# Interface mutations in a nanobody designed against CopZ

## The starting design

The starting design was a 125-residue nanobody, modelled lying across a helix and a neighbouring strand of the copper resistance protein CopZ from Cyanobacteriota. All structures and outcomes described here were predicted computationally, and the real proteins may behave differently.

Target sequence: MTATTPLQLNVPDMACQGCADAIAQAVRRHDPDSQLEADLERKTVWLHTSASEAQVAEAIRNAGYSVA

Starting nanobody: QVQLQESGGGLVQPGGSLRLSCAASGFTFPPHSIGWFRQAPGKEREFVAASNRGRGTTNYADSVKGRFTISTDNAKNTVYLQMNSLNSGDTAVYYCAAEEMVLTSRGILIFRRYWGQGTQVTVSS

Modelled complex:
């Protein structure tokens, strides 16, 4: 049983595909099995991950992005 | 059908070297990112190295910087990991991982990840 509710985070300064890629890689370095989707217009990411929301937010911030 | 096939693992003495290979097939386009993770017994899988085609960058875990080198042969759709100065802490199953970045018609970016089966690297005295 591995199903979890996806985390949803706002990343207001995620402006482009390169930004979303950097965010995905930052999360993947922490949780290599994570799955990520990003909406560049809404500045929203959805993550299926074993990491907590706090851990994910920290990874994104360490990559240089804001988490609202 | 996407497939990643690792090779090159084995038994090596401390201070020795190995070169791992990962052949990628079944991608419609070359993967956005390809690289290596490893998992030692009783530990979580950890990042080792990755090559990102879109950003033109390579990244390494701090524990392997200066000892491991990632390289790619795009003509063969193959990524390599040259591992030098191996020590017992490098003993693990090494997994090749690839990531596709797909843009949907509704403007959503989806990051799909694929894994190989793993190849064992053992460093023993």

Residues are numbered sequentially along each chain, without an antibody numbering scheme. The binder's CDR3 ran beside the target strand, with L109 and F111 forming backbone hydrogen bonds to target A38 and L36. On the helix, target D21 was hydrogen-bonded by binder H32 and N52, while target R28 lay near binder E99 and R113. Framework residues F37, R45 and W115 gathered around P32 in a target loop, and framework F47 rested on target R29.

Each mutant was made from the best design so far, the incumbent, and compared with it.

## CDR3 and the charged face of the helix

The first mutant combined L103R and I108V in CDR3, where L103 had grazed target Q17 and I108 had rested against target D39. Predicted binding was about the same, and the starting design was kept. R103 formed a hydrogen bond to Q17, with no evident net benefit, and the shorter V108 still reached D39.

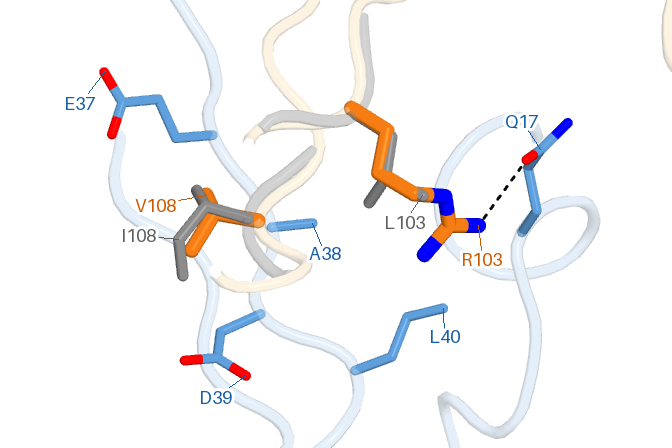
L103R and I108V near target Q17 and E37 to L40, with old side chains in gray, new ones in orange and target residues in blue. Here and below, any dashes link polar atoms that lie close in one sampled model; only those that persist from model to model count as bonds in the text.

E99Q and R113D altered two CDR3 charges. E99 had formed a salt bridge with target R28 but lay near the like-charged target D21, while R113 had pressed against R28 and hydrogen-bonded to the target backbone from P32 to S34. Predicted affinity rose, and this mutant became the incumbent. Q99 hydrogen-bonded to target Q25 and lay against R28, which also gained a salt bridge from D113 and a contact with binder F37. Relief of charge repulsion probably outweighed the lost hydrogen bonds, including that between binder F111 and target L36, though neither mutation was tested alone.

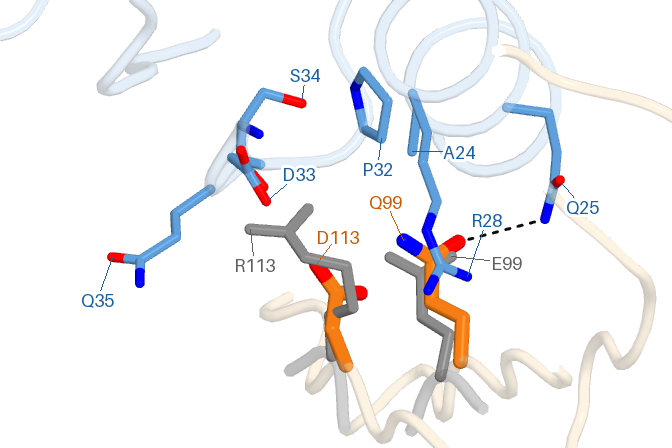
E99Q and R113D beside target A24, Q25, R28 and P32 to Q35.

N52D placed an acid in CDR2, where the asparagine had hydrogen-bonded to target D21. The mutant ranked level with the incumbent and was not retained. D52 exchanged that bond for a close approach of two negative charges, so the contacts did not explain the lack of a penalty.

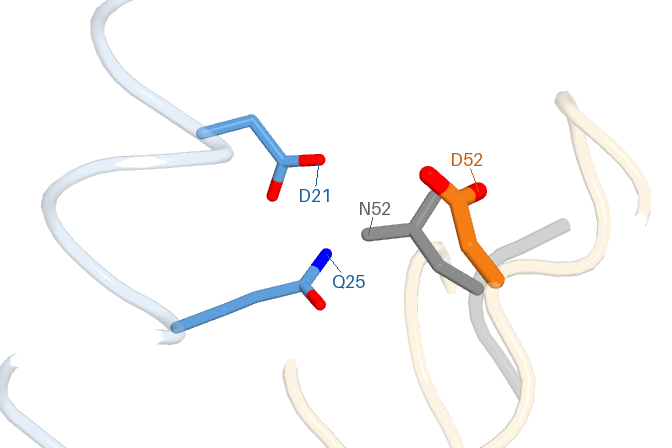
N52D beside target D21 and Q25.

## CDR3 between helix and strand

M101Y replaced a CDR3 methionine that had lain against target Q17. By the model, this mutant was far less likely to bind, and it was discarded. It could not be placed reliably on the target, perhaps because a rigid ring did not fit where a flexible chain had.

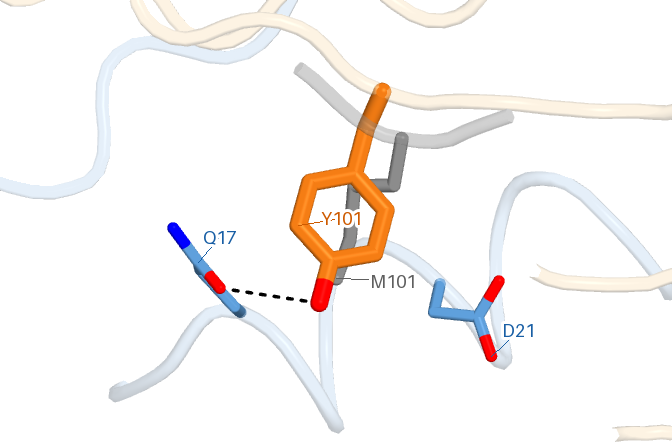
M101Y near target Q17 and D21.

S33T in CDR1 was paired with F111R in CDR3. S33 had hydrogen-bonded to target Q25, and F111 had nestled among target A20, D21, A24 and L36. Predicted affinity fell sharply, leaving the incumbent in place. No dependable binding mode emerged. Burying a charge in a largely nonpolar site was a plausible cause, although S33T may have contributed.

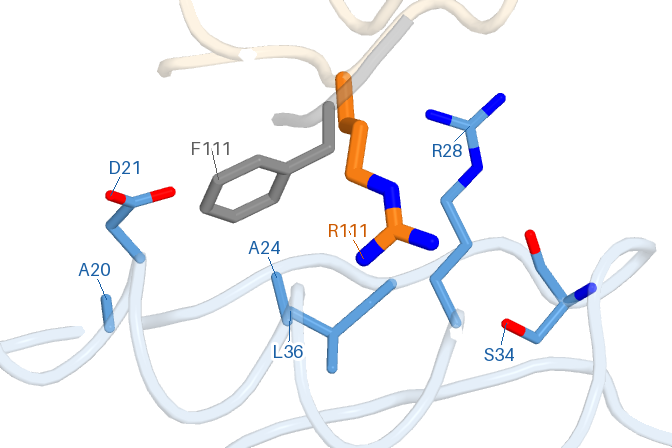
F111R, laid onto the incumbent's pose, among target A20, D21, A24, R28, S34 and L36.

L103V shortened the CDR3 leucine that only brushed target Q17. The modelled interaction was essentially unchanged, and the mutation was not carried forward. V103 remained at the margin, suggesting that this side chain mattered little. The backbone hydrogen bond between binder F111 and target L36 reappeared.

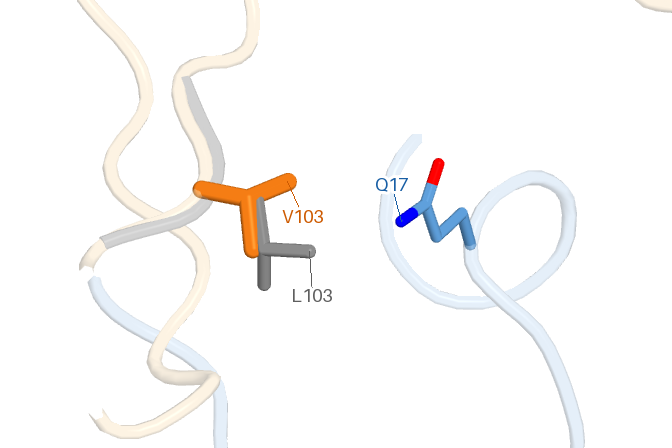
L103V beside target Q17.

I108K introduced a positive charge where the binder's isoleucine had leaned on target D39. The mutant ranked far worse and was rejected. Although lysine might have been expected to pair with the aspartate, no trustworthy complex was predicted. Since valine had been tolerated, the position may favor a nonpolar, β-branched residue that keeps the backbone extended.

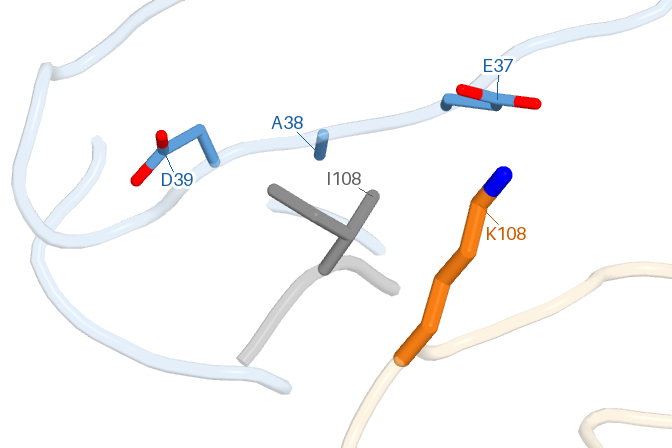
I108K, laid onto the incumbent's pose, beside target E37, A38 and D39.

S33Y and F111L changed the serine bonded to target Q25 and the ring lodged between target A20, D21, A24 and L36. Predicted binding was much weaker, and neither mutation was kept. The binder's placement became uncertain. Leucine may have underfilled the ring's site, or tyrosine may have crowded the helix, and the two effects could not be separated.

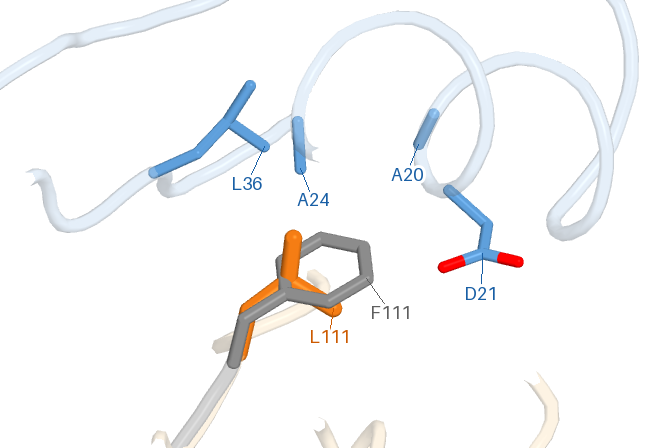
F111L among target A20, D21, A24 and L36.

I110L and D113S were introduced together in CDR3, where I110 had contacted target E37 and D113 had formed the salt bridge with target R28. Predicted affinity held steady, and the incumbent stood. L110 still met E37, S113 only skimmed target R28 and S34, and binder F111 regained its backbone bond to target L36. The salt bridge therefore appeared dispensable in this setting.

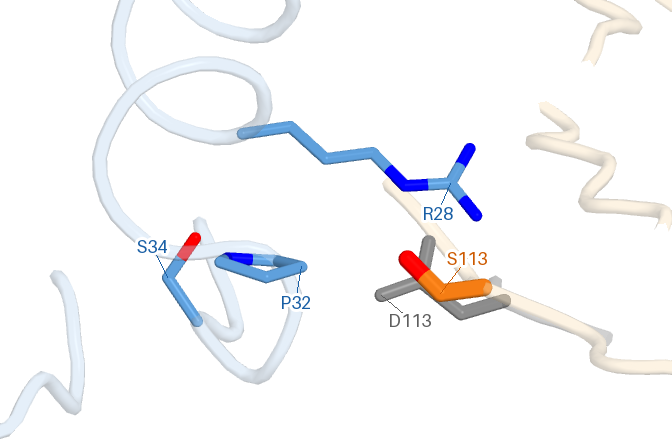
D113S near target R28, P32 and S34.

N52D was then combined with F111Y, altering the asparagine bonded to target D21 and the ring seated on target A20, D21, A24 and L36. The modelled interaction got stronger, and both mutations entered the incumbent. Y111 preserved the ring's contacts, hydrogen-bonded to the side chain and backbone of D21, and restored the backbone bond with L36. D52 now touched target Q25 and formed a salt bridge with target R29, which binder F37 and N59 also reached. Because N52D alone had been neutral, the tyrosine probably made the difference, either directly or by helping D52 find a better partner.

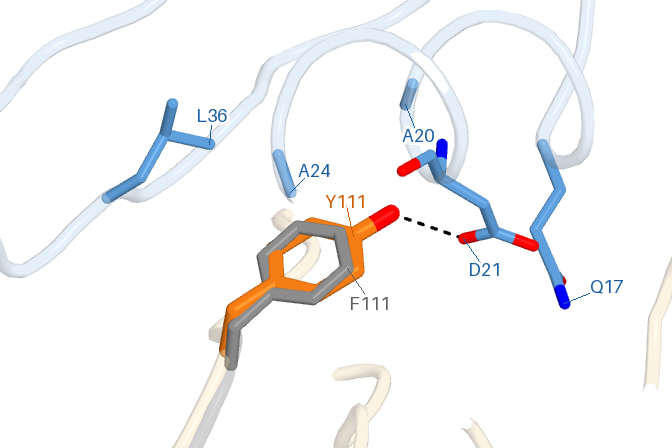
F111Y among target Q17, A20, D21, A24 and L36.

## The helix from D21 to R28

Q99S and D113R changed two CDR3 residues that had rested on target R28, the latter through a salt bridge. Predicted affinity dropped steeply, and the pair was set aside. No reliable pose remained. Arginine at 113 probably repelled R28. The starting design had accommodated it, but with E99 nearby to offset the charge, whereas a small, neutral serine offered no such compensation and may also have cost packing.

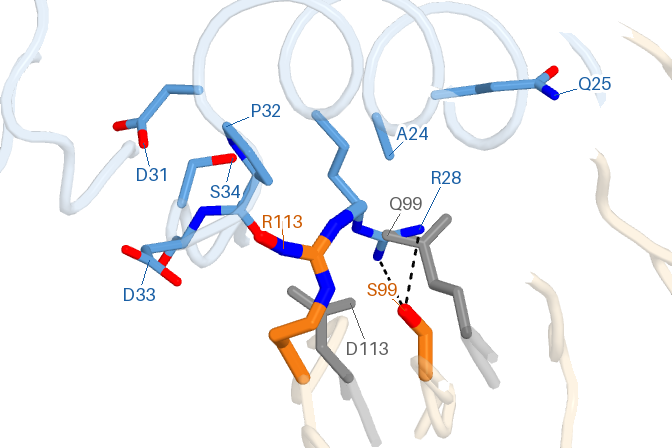
Q99S and D113R near target A24, Q25, R28 and D31 to S34.

H32N replaced the CDR1 histidine that had touched and hydrogen-bonded to target D21. This mutant was more likely to bind, by the model, and became the incumbent. N32 hydrogen-bonded to the backbone of D21 and engaged target Q25 through both its side chain and its backbone. Binder Q99 gained contact with target A24, while binder F37 lost contact with target R29. The compact amide seemed to fit this polar stretch of helix better than the ring had.

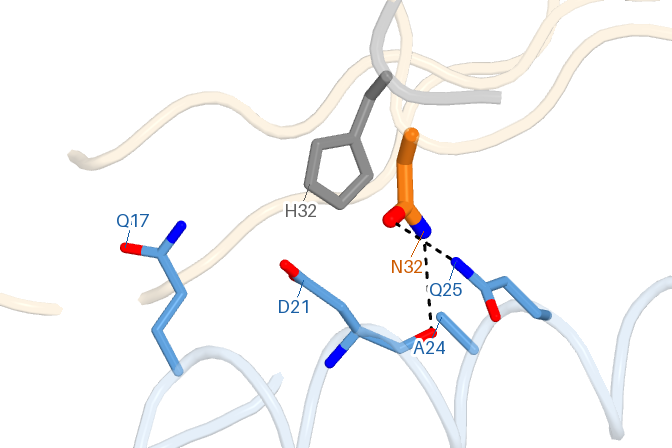
H32N beside target Q17, D21, A24 and Q25.

N32H was coupled with A97Y at the base of CDR3. N32 had bonded to target D21 and Q25, and A97 had scarcely reached target R28. The mutant ranked far below the incumbent and was dropped. The model found no convincing arrangement of the chains. As the previous incumbent had docked well with histidine at 32, most of the damage was probably due to the bulk of Y97.

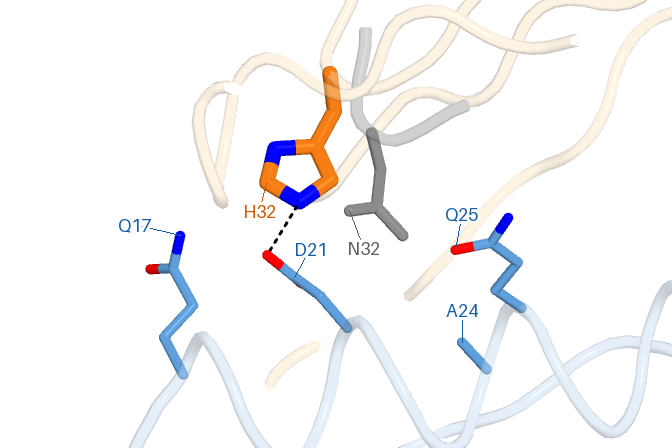
N32H near target Q17, D21, A24 and Q25.

## The strand edge and the CDR1 and CDR2 contacts

L109F enlarged a CDR3 leucine that had fitted against target Q17, A38 and L40 while pairing with the A38 backbone. Predicted binding was weaker, so leucine was retained. F109 kept the backbone bond and still met Q17 and L40, but lost its packing against A38. At target R28, hydrogen bonds from binder S33 and the A97 backbone replaced one from the A98 backbone, and binder D113 packed less closely. The larger ring may thus have shifted the binder's seating.

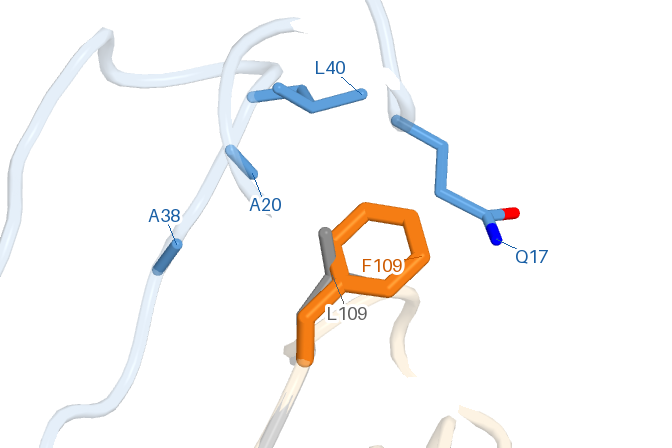
L109F among target Q17, A20, A38 and L40.

N32Y and S33L altered adjacent CDR1 residues, of which N32 had hydrogen-bonded to target D21 and Q25 and S33 had lightly touched target Q25 and R28. The modelled interaction got far weaker, and the incumbent remained. The complex could not be predicted with confidence. Larger side chains probably crowded the helix and disrupted the asparagine's bonds, though the share of each was unknown.

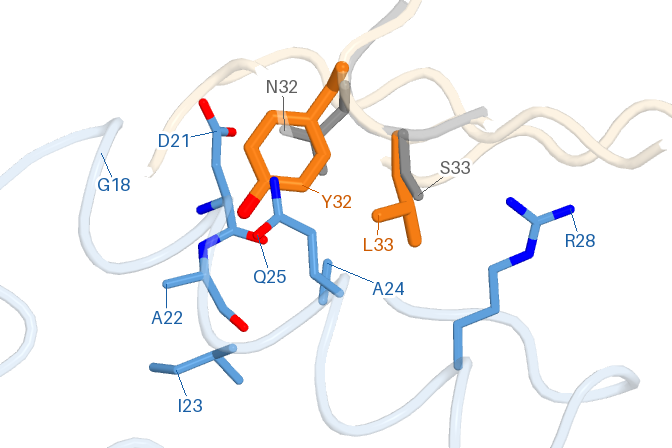
N32Y and S33L, laid onto the incumbent's pose, near target G18, D21 to Q25, and R28.

N59P in CDR2 accompanied I108A in CDR3, at positions that had contacted target R29 and D39, respectively. The model made this mutant much less likely to bind, and it was not adopted. Its position on the target was unresolved. Proline may have distorted the binder's backbone, alanine may have given up needed packing, or both.

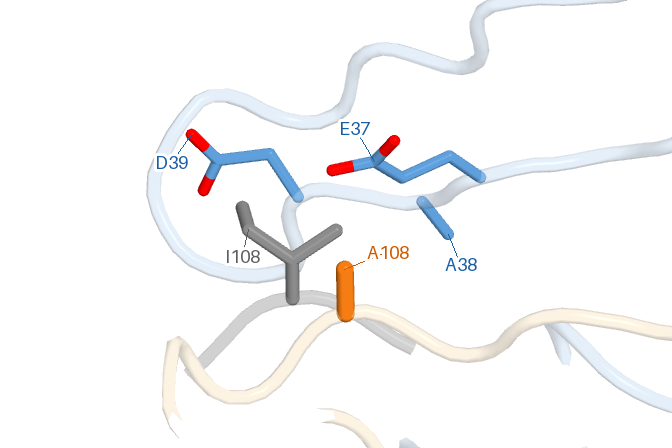
I108A beside target E37, A38 and D39.

N59L changed only the CDR2 asparagine lying against target R29. Predicted affinity fell, and the asparagine was kept. L59 still touched R29, so the contacts offered no clear explanation, although a polar amide may be the better neighbour for a charged arginine.

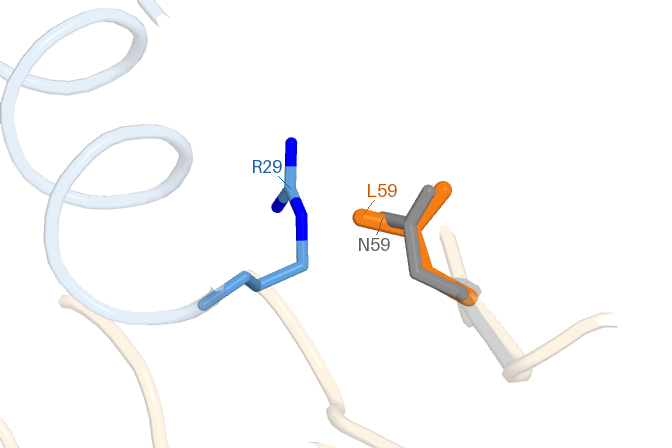
N59L beside target R29.

## The whole interface

The best design overall carried H32N, N52D, E99Q, F111Y and R113D. It ranked far better than the starting design, and its interface was predicted with confidence.

Final nanobody: QVQLQESGGGLVQPGGSLRLSCAASGFTFPPNSIGWFRQAPGKEREFVAASDRGRGTTNYADSVKGRFTISTDNAKNTVYLQMNSLNSGDTAVYYCAAQEMVLTSRGILIYRDYWGQGTQVTVSS

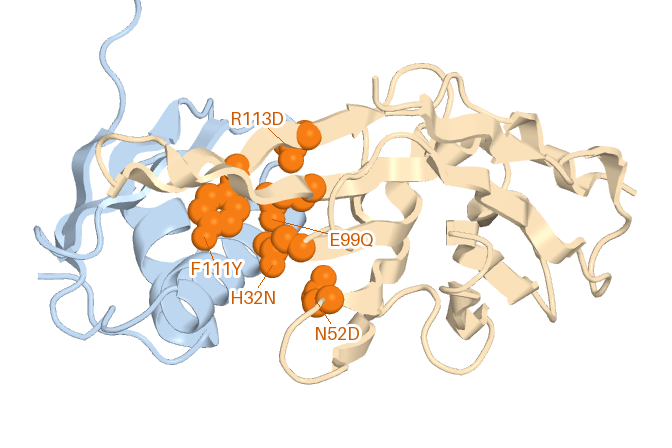
The final complex, with the target in pale blue, the binder in pale orange and the side chains that differ from the start as orange spheres.

The predictions favored a binder that paired its CDR3 backbone with the CopZ strand at positions 109 and 111. Tyrosine suited 111, where it covered target A20, A24 and L36 while hydrogen-bonding to D21. Leucine was preferred to phenylalanine at 109, isoleucine or valine served at 108, and methionine was preferred to tyrosine at 101. Positions 103 and 110 tolerated the changes tried. The framework contacts around target R29, P32 and D33 were present in both the starting and final designs but were never tested by mutation.

Along the helix, the predictions favored compact polar side chains: asparagine at binder position 32 for target D21 and Q25, and glutamine at 99 with aspartate or serine at 113 around target R28. Beside target R29, they favored asparagine at 59 and accepted aspartate at 52 in company with Y111. They argued against lysine at 108 and a bulky residue at 97. With less certainty, because the mutations came in pairs, they also argued against enlarging 32 and 33, removing the aromatic ring at 111, and placing an uncompensated positive charge next to target R28.